# Side-chain swaps in a minibinder against a YCII-related domain-containing protein

Target, a YCII-related domain-containing protein: MRVTLRSTGRRSAPGSLAIMFVMELTYTAPVERVDALLDAHIEWLDAQYAAGVFLASGRKNPRDGGVILAAGVDRAEIERIAAADPFSVEGVCAYRITEFYATKTADGIAAYRETLPS

Starting binder: QERREALDARIAIQFGTIVRLIAELARLLQAIRDGRDDARTRRQVRRTIRNLGISMDRYEELLRERAEAQ

Predicted structure:
Amino acid sequence: MRVTLRSTGRRSAPGSLAIMFVMELTYTAPVERVDALLDAHIEWLDAQYAAGVFLASGRKNPRDGGVILAAGVDRAEIERIAAADPFSVEGVCAYRITEFYATKTADGIAAYRETLPS
Amino acid sequence: QERREALDARIAIQFGTIVRLIAELARLLQAIRDGRDDARTRRQVRRTIRNLGISMDRYEELLRERAEAQ
């Protein structure tokens, strides 16, 4: 874990608005246990969509977990959000979080594009 | 300038989320009016109101950041 502990107030440094995350979760319990928590997981998702942090999410194929695309906060916050997932709290999944600079985007999410100095 | 433009885009996206949540709330309240007044539907109403609050808080935060970027 290499979470940056120092988060300064406004994240206006180069790349902070353009930092995106792929949050991959993989089930570590039988699907029946996961399904029992699904309503709580969806509430957690909806709150992060309402906050503007989650941009897209879905079930993996084959079904052994899910993927969430997130942005707008730093890595420490994404880690905290993932830890608060009911799936994490109840120990039925493991997250792998990849941080990347979105140097290219579709127009619909251009607000998250990294702008590099010329 | 680039930061201001990025914030403007994010503000517009967040406003769209607010509008979508209002539409969902209206749909749920109509369902109650139409006879689906049960604990599950009432719980969904409460969740939608809570998520509206979260979304409004974020919207106001973005507006404040935008004003500071002037």
């Amino acid at each position: 874990m290499r979470v940056t502990l120092r988060s300064t107030g406004r994240r206006s440094a180069p790349g902070s608005l353009a930092i995106m995350f792929v949050m991959e979760l993989t089930y570590t319990a039988p699907v029946e246990r996961v399904d029992a928590l699904l309503d709580a997981h969806i509430e957690w998702l909806d709150a992060q969509y309402a906050a503007g942090v989650f941009l897209a999410s879905g079930r993996k194929n084959p079904r052994d977990g899910g993927v969430i695309l997130a942005a707008g906060v730093d890595r420490a916050e994404i880690e905290r959000i993932a830890a608060a997932d009911p799936f994490s709290v109840e120990g039925v999944c493991a997250y792998r979080i990849t941080e990347f600079y979105a140097t290219k985007t579709a127009d619909g999410i251009a607000a998250y594009r990294e702008t590099l100095p010329s | 300038q680039e930061r201001r433009e990025a914030l403007d885009a994010r503000i517009a996206i967040q406003f769209g989320t607010i509008v979508r949540l209002i539409a969902e709330l209206a749909r749920l309240l109509q369902a109650i009016r139409d006879g689906r007044d049960d604990a599950r539907t009432r719980r969904q109403v409460r969740r939608t109101i809570r998520n509206l609050g979260i979304s409004m808080d974020r919207y106001e935060e973005l507006l404040r950041e935008r004003a500071e970027a002037q």

All structures and binding effects here were computed, and none was measured experimentally.

## 1. S55->A + E68->A

Following S55->A + E68->A, the target was predicted to be bound worse than by the starting design, which remained the reference. Both swaps removed polar groups from the binder's second helix. Neither design docked convincingly, so contacts could not explain the loss.

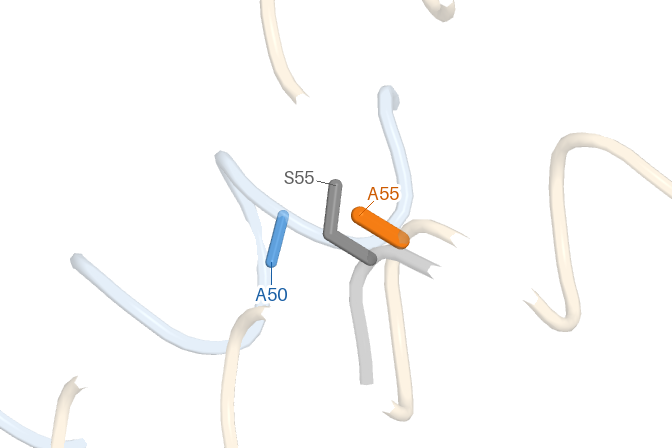
S55->A near target A50, with the old side chain in gray, the new one in orange and target residues in blue. In every panel, a dashed line is a polar contact in that particular model; the discussion ignores those that don't recur across predictions.

## 2. N51->L

With the binder taking on N51->L, its predicted engagement with the target was about the same. Leucine replaced a polar amide on helix 2, but the placement stayed uncertain and the swap was dropped.

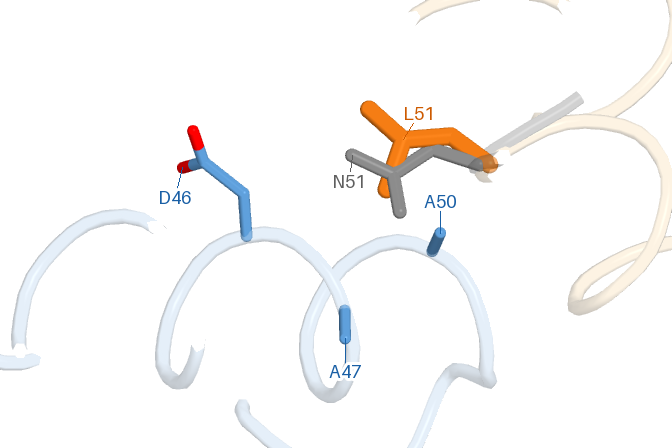
N51->L with target D46, A47 and A50.

## 3. R3->E + Q14->S

What R3->E + Q14->S did to modelled binding was leave it roughly as it was. Reversing a charge and shortening a polar side chain on helix 1 produced no dependable interface. Neither swap was kept.

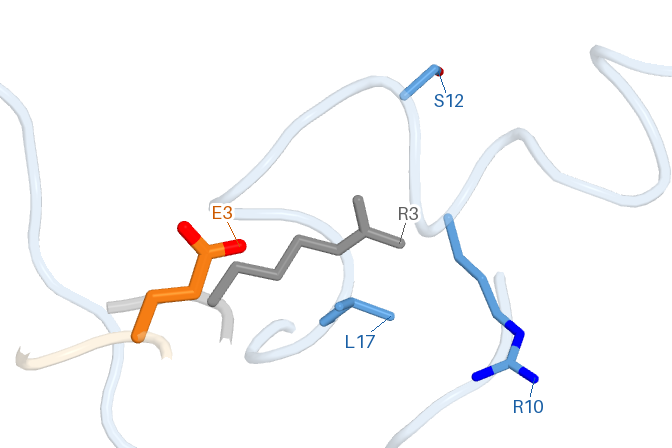
R3->E with target R10, S12 and L17.

## 4. N51->F

Flag on N51->F: a possible no-op for predicted affinity. An aromatic ring settled the binder no better than leucine had, suggesting that hydrophobic bulk at this position was not enough. N51 stayed.

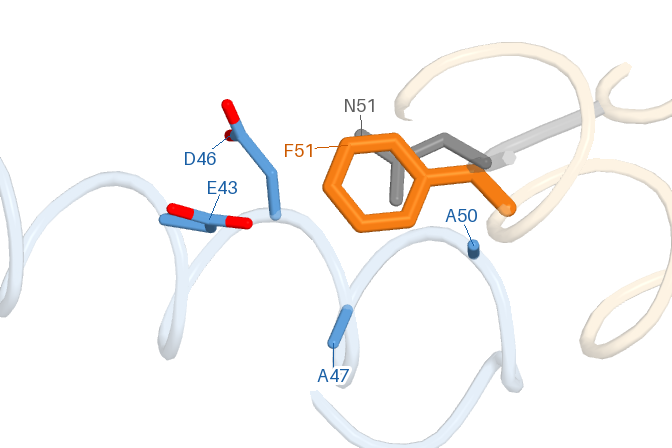
N51->F beside target E43, D46, A47 and A50.

## 5. Q14->I + R47->Y

When Q14->I + R47->Y was made, computed binding was compromised. Helix 1 lost an amide and helix 2 a positive charge. With no trustworthy placement, the cause remained unclear, and the reference stood.

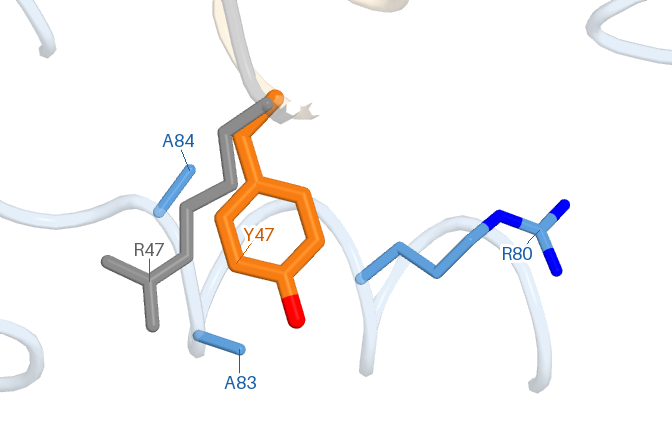
R47->Y near target R80, A83 and A84, with the old binder laid onto the new pose.

## 6. I54->R + R58->K

Quick pass on I54->R + R58->K: it seemed to hurt predicted binding. On helix 2, the first swap put a charge in place of a hydrophobic side chain, while the second conserved a charge. There were no reliable contacts to interpret, and both were discarded.

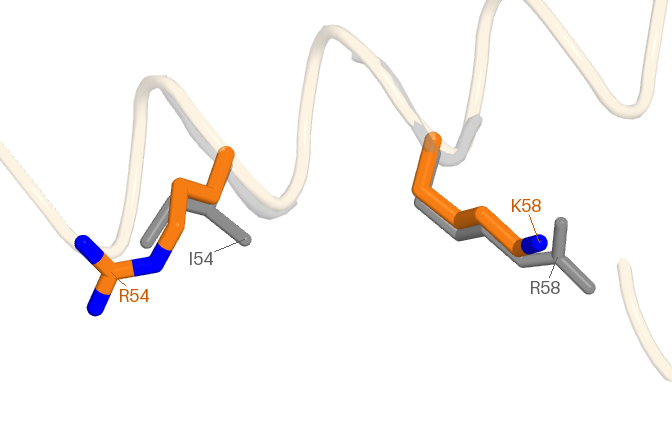
I54->R + R58->K, with the old binder laid onto the new pose and no target residue near enough to draw.

## 7. I54->P + S55->I

Following I54->P + S55->I, the target was expected to be bound worse than by the reference. Proline lacks the backbone NH that a helix uses for hydrogen bonding and may have distorted helix 2, though its effect was not isolated. Docking remained unresolved, and the starting design stayed.

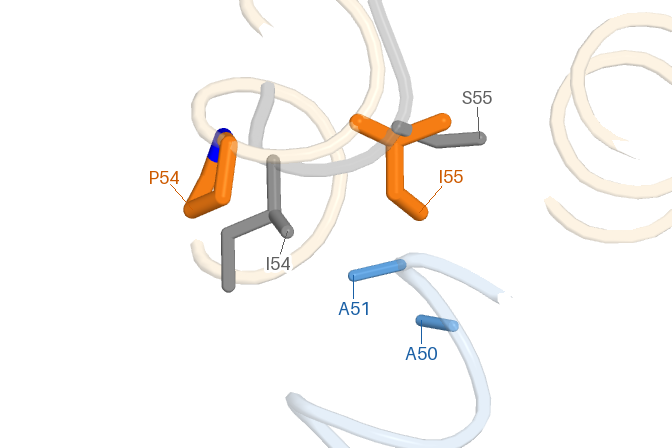
I54->P + S55->I near target A50 and A51, with the old binder laid onto the new pose.

## 8. A6->Q + L21->I

Once the binder took on A6->Q + L21->I, its predicted engagement was enhanced, and this candidate became the reference. A credible interface appeared, involving both helix 1 swaps. Binder Q6 hydrogen-bonded to the backbone of target loop residue R113, which alanine's methyl group could not have done. Binder I21 rested against target A50, a small nonpolar residue on a helix. Either swap, or both, could have brought the gain.

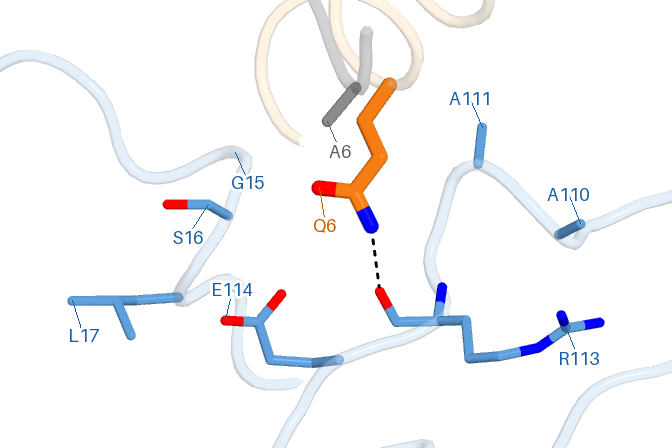
A6->Q with target residues including S16, A111 and R113.

## 9. R10->K + I54->K

What R10->K + I54->K did to predicted binding was weaken it sharply. In the reference, binder R10 on helix 1 lay against target Y112, while binder I54 covered target A47, A50 and A51. The candidate lost its defined placement and was dropped. A charged lysine seemed a poor match for that alanine patch, but the pairing left the responsibility open.

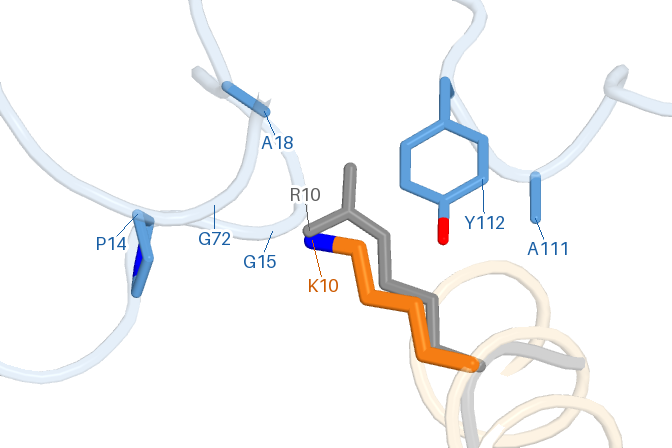
R10->K near target A111 and Y112, with the variant laid onto the earlier design's pose.

## 10. Q6->M + R47->Y

Flag on Q6->M + R47->Y: possibly no change in computed affinity. Binder M6 gave up the hydrogen bond to target R113 and only grazed target S16 and A111. Binder Y47 still packed against target E43, replacing arginine's salt bridge with a hydrogen bond, and binder N51 gained contact with target D46. Gains and losses may have cancelled, and the reference was retained.

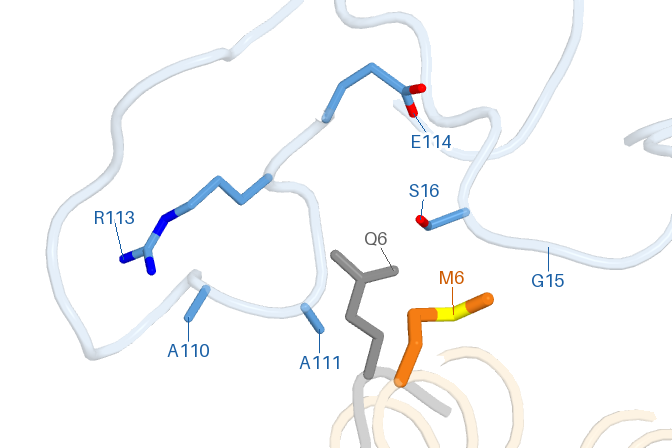
Q6->M with target residues including S16, A111 and R113.

## 11. R50->Y

When R50->Y was made, modelled binding was severely compromised. Binder R50, on helix 2, had no persistent contact with the target, yet the tyrosine variant could not be placed reliably. The contacts did not explain this. Arginine may have supported the helix or complemented the target's acidic residues from a distance, and it was kept.

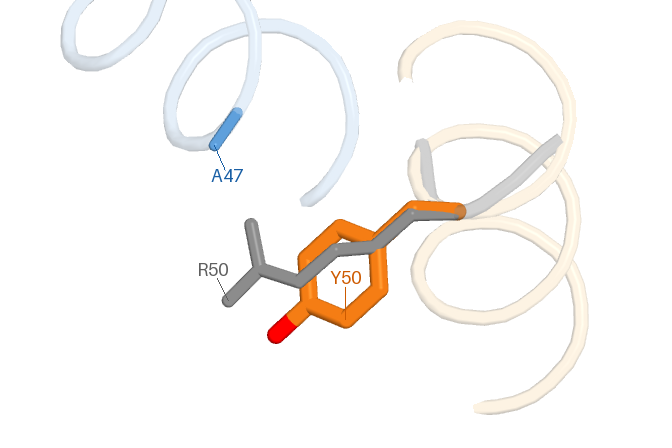
R50->Y near target A47, with the variant laid onto the earlier design's pose.

## 12. A9->G + S55->A

Quick pass on A9->G + S55->A: it seemed to help predicted binding, and both swaps entered the reference. Binder A9 on helix 1 had packed against target A111, which glycine only brushed. Binder A55 lost serine's hydrogen bond to the backbone of target A50 but stayed packed against that residue. Alanine's nonpolar, helix-favoring character may have suited the site. However, S55->A had also been part of the unfavorable candidate 1, so its value may have depended on context.

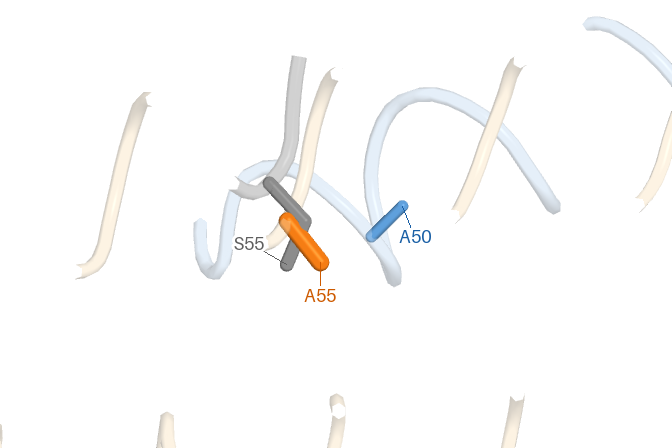
S55->A beside target A50.

## 13. I54->E

Following I54->E, the target was predicted to be bound far worse than by the reference. Isoleucine's fit over target A47, A50 and A51 gave way to an uncertain placement, so I54 stayed. This lone swap showed that the position mattered in itself. Alanine methyl groups cannot compensate a charge for lost water, an explanation consistent with the earlier arginine and lysine candidates.

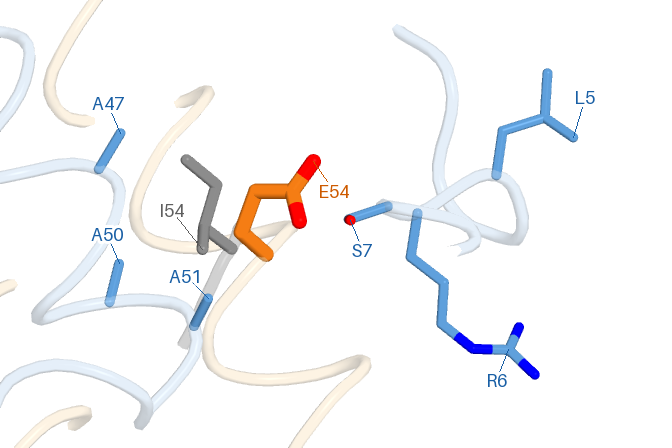
I54->E with target residues including A47, A50 and A51.

## 14. I13->M

With the binder taking on I13->M, its expected engagement was preserved. Binder I13 on helix 1 had skimmed target G108, A111 and Y112, whereas the longer, flexible methionine packed against Y112. The closer contact brought no evident benefit, and the swap was set aside.

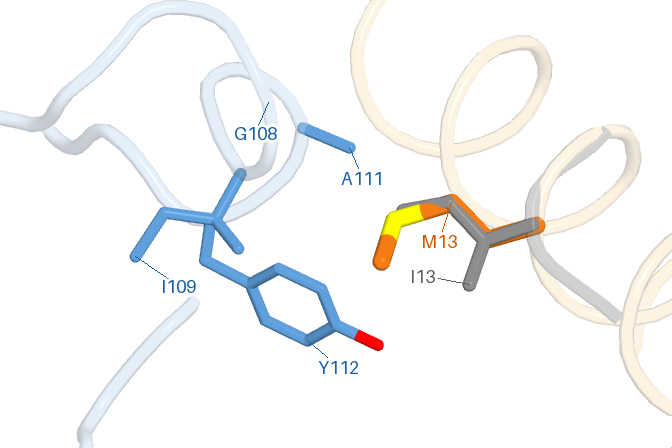
I13->M with target G108, I109, A111 and Y112.

## 15. R47->S

What R47->S did to computed binding was strengthen it, giving a new reference. Binder R47 had packed against target E43 and formed a salt bridge with it. Serine hardly reached that glutamate, but binder R43, a helical turn away, took over the bridge. The smaller side chain may have made room for a better arrangement, which the bulky tyrosine of candidate 10 would not have offered.

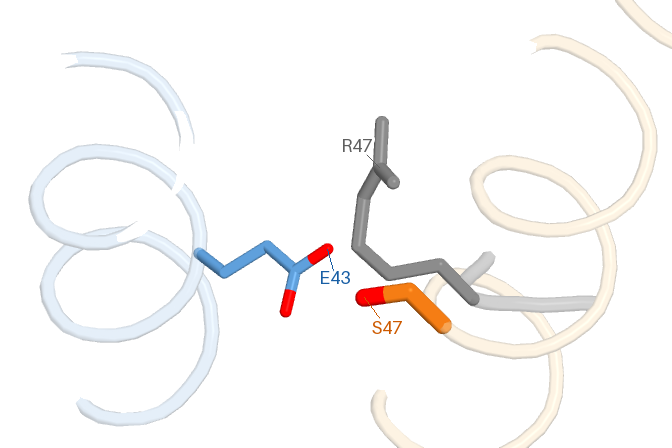
R47->S beside target E43.

## 16. R10->K

Flag on R10->K: a possible gain in predicted affinity, and the swap was carried forward. Binder R10 had hydrogen-bonded to the backbones of target L17 and A111 and packed against target L17 and Y112. Lysine dropped those bonds and lay against target A111 and Y112, where its slimmer tip perhaps fitted more easily. This pointed to I54->K as the likely liability in candidate 9.

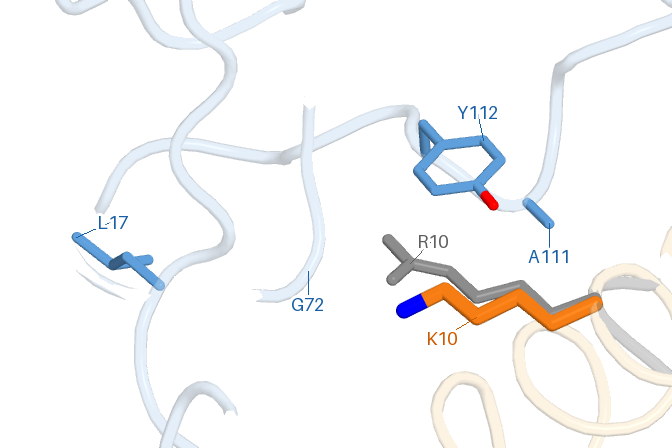
R10->K with target L17, G72, A111 and Y112.

## 17. R20->Q + Y59->L

When R20->Q + Y59->L was made, modelled binding was essentially untouched. Binder R20 on helix 1 had only a glancing contact with target Y49, which glutamine lost. Position 59 on helix 2 held no lasting contact in either form. Both sites appeared peripheral, and neither swap was adopted.

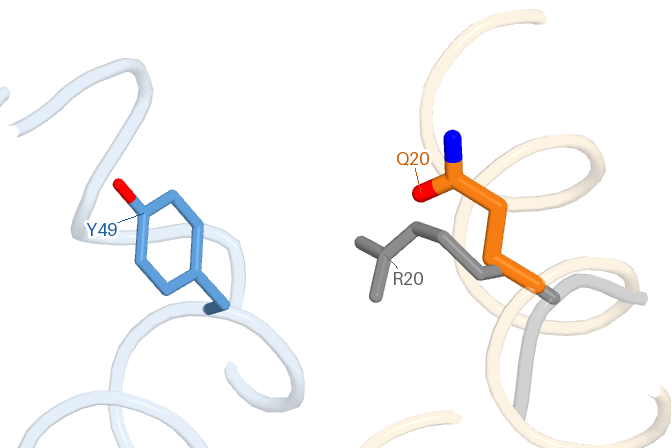
R20->Q near target Y49.

## 18. E24->K + M56->G

Quick pass on E24->K + M56->G: it seemed to help computed binding, and the pair joined the reference. Binder E24 on helix 1 had no regular partner, whereas K24 formed a salt bridge with target D46. Position 56 on helix 2 made no sustained contact before or after. The charge reversal was the more visible explanation, although it was not tested alone.

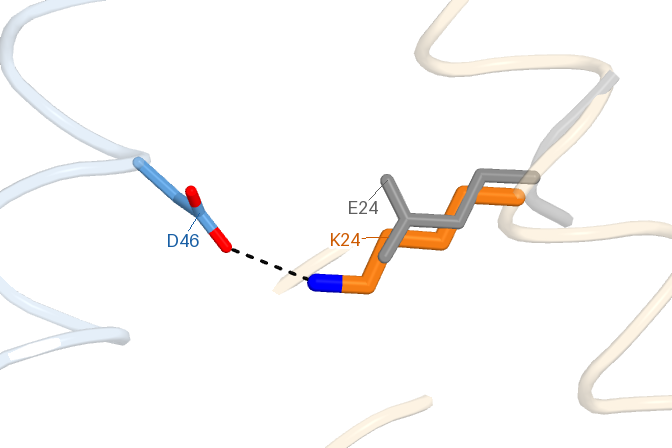
E24->K beside target D46.

## 19. K10->S

Following K10->S, the target was predicted to be bound worse than by the reference. Lysine had packed against target A111 and Y112, but serine scarcely reached A111. Binder I13 picked up packing against Y112, apparently too little to compensate. Position 10 seemed to need length, and K10 was retained.

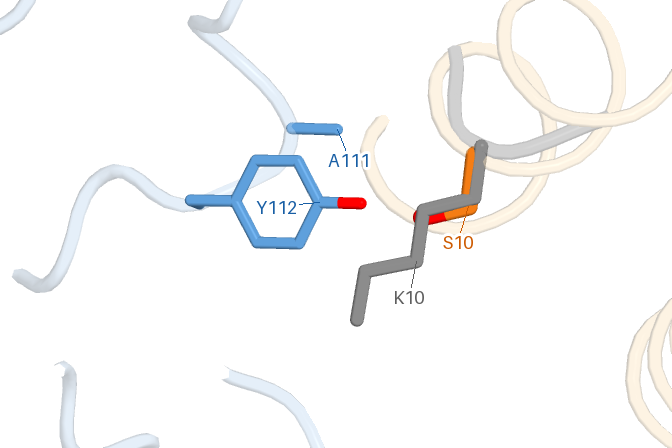
K10->S with target A111 and Y112.

## The resulting design

The best design overall was candidate 18: QERREQLDGKIAIQFGTIVRIIAKLARLLQAIRDGRDDARTRRQVRSTIRNLGIAGDRYEELLRERAEAQ

It carried A6->Q + A9->G + R10->K + L21->I + E24->K + R47->S + S55->A + M56->G. Its predicted binding was far better than that of the starting design, and its interface was modelled with confidence.

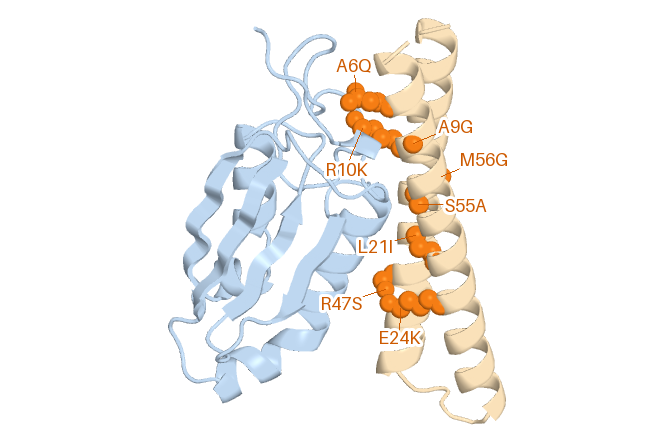
The whole final complex, with the target in pale blue, the binder in pale orange and side chains that differ from the start as orange spheres.

## What this target wants from a binder

The predictions favored nonpolar cover for the target's helical alanine patch. Binder I54 sat against target A50 and A51, while binder I21, N51 and A55 gathered around A50 and binder Q14 hydrogen-bonded to its backbone. Binder R58 packed against target A51 and R11, despite sharing the latter's charge.

Along the acidic stretch of that helix, they favored positive partners. Binder K24 paired with target D46, and binder R40 and R43 with target D39, R43 having shifted from target E43. Opposite E43, a small serine at binder position 47 did better than arginine.

Near the target's C-terminus, they favored a long, slender lysine at binder position 10, lying against target A111 and Y112. Binder Q6 added a hydrogen bond to the backbone of target R113, though a candidate lacking it fared similarly.

Extra hydrophobic bulk at binder position 51 and longer reach at 13 brought no predicted gain where tried. The changes to avoid were shortening binder K10 to serine, replacing binder R50 with tyrosine and, most consistently, giving up the hydrophobic binder I54 for a charged residue or, probably, proline.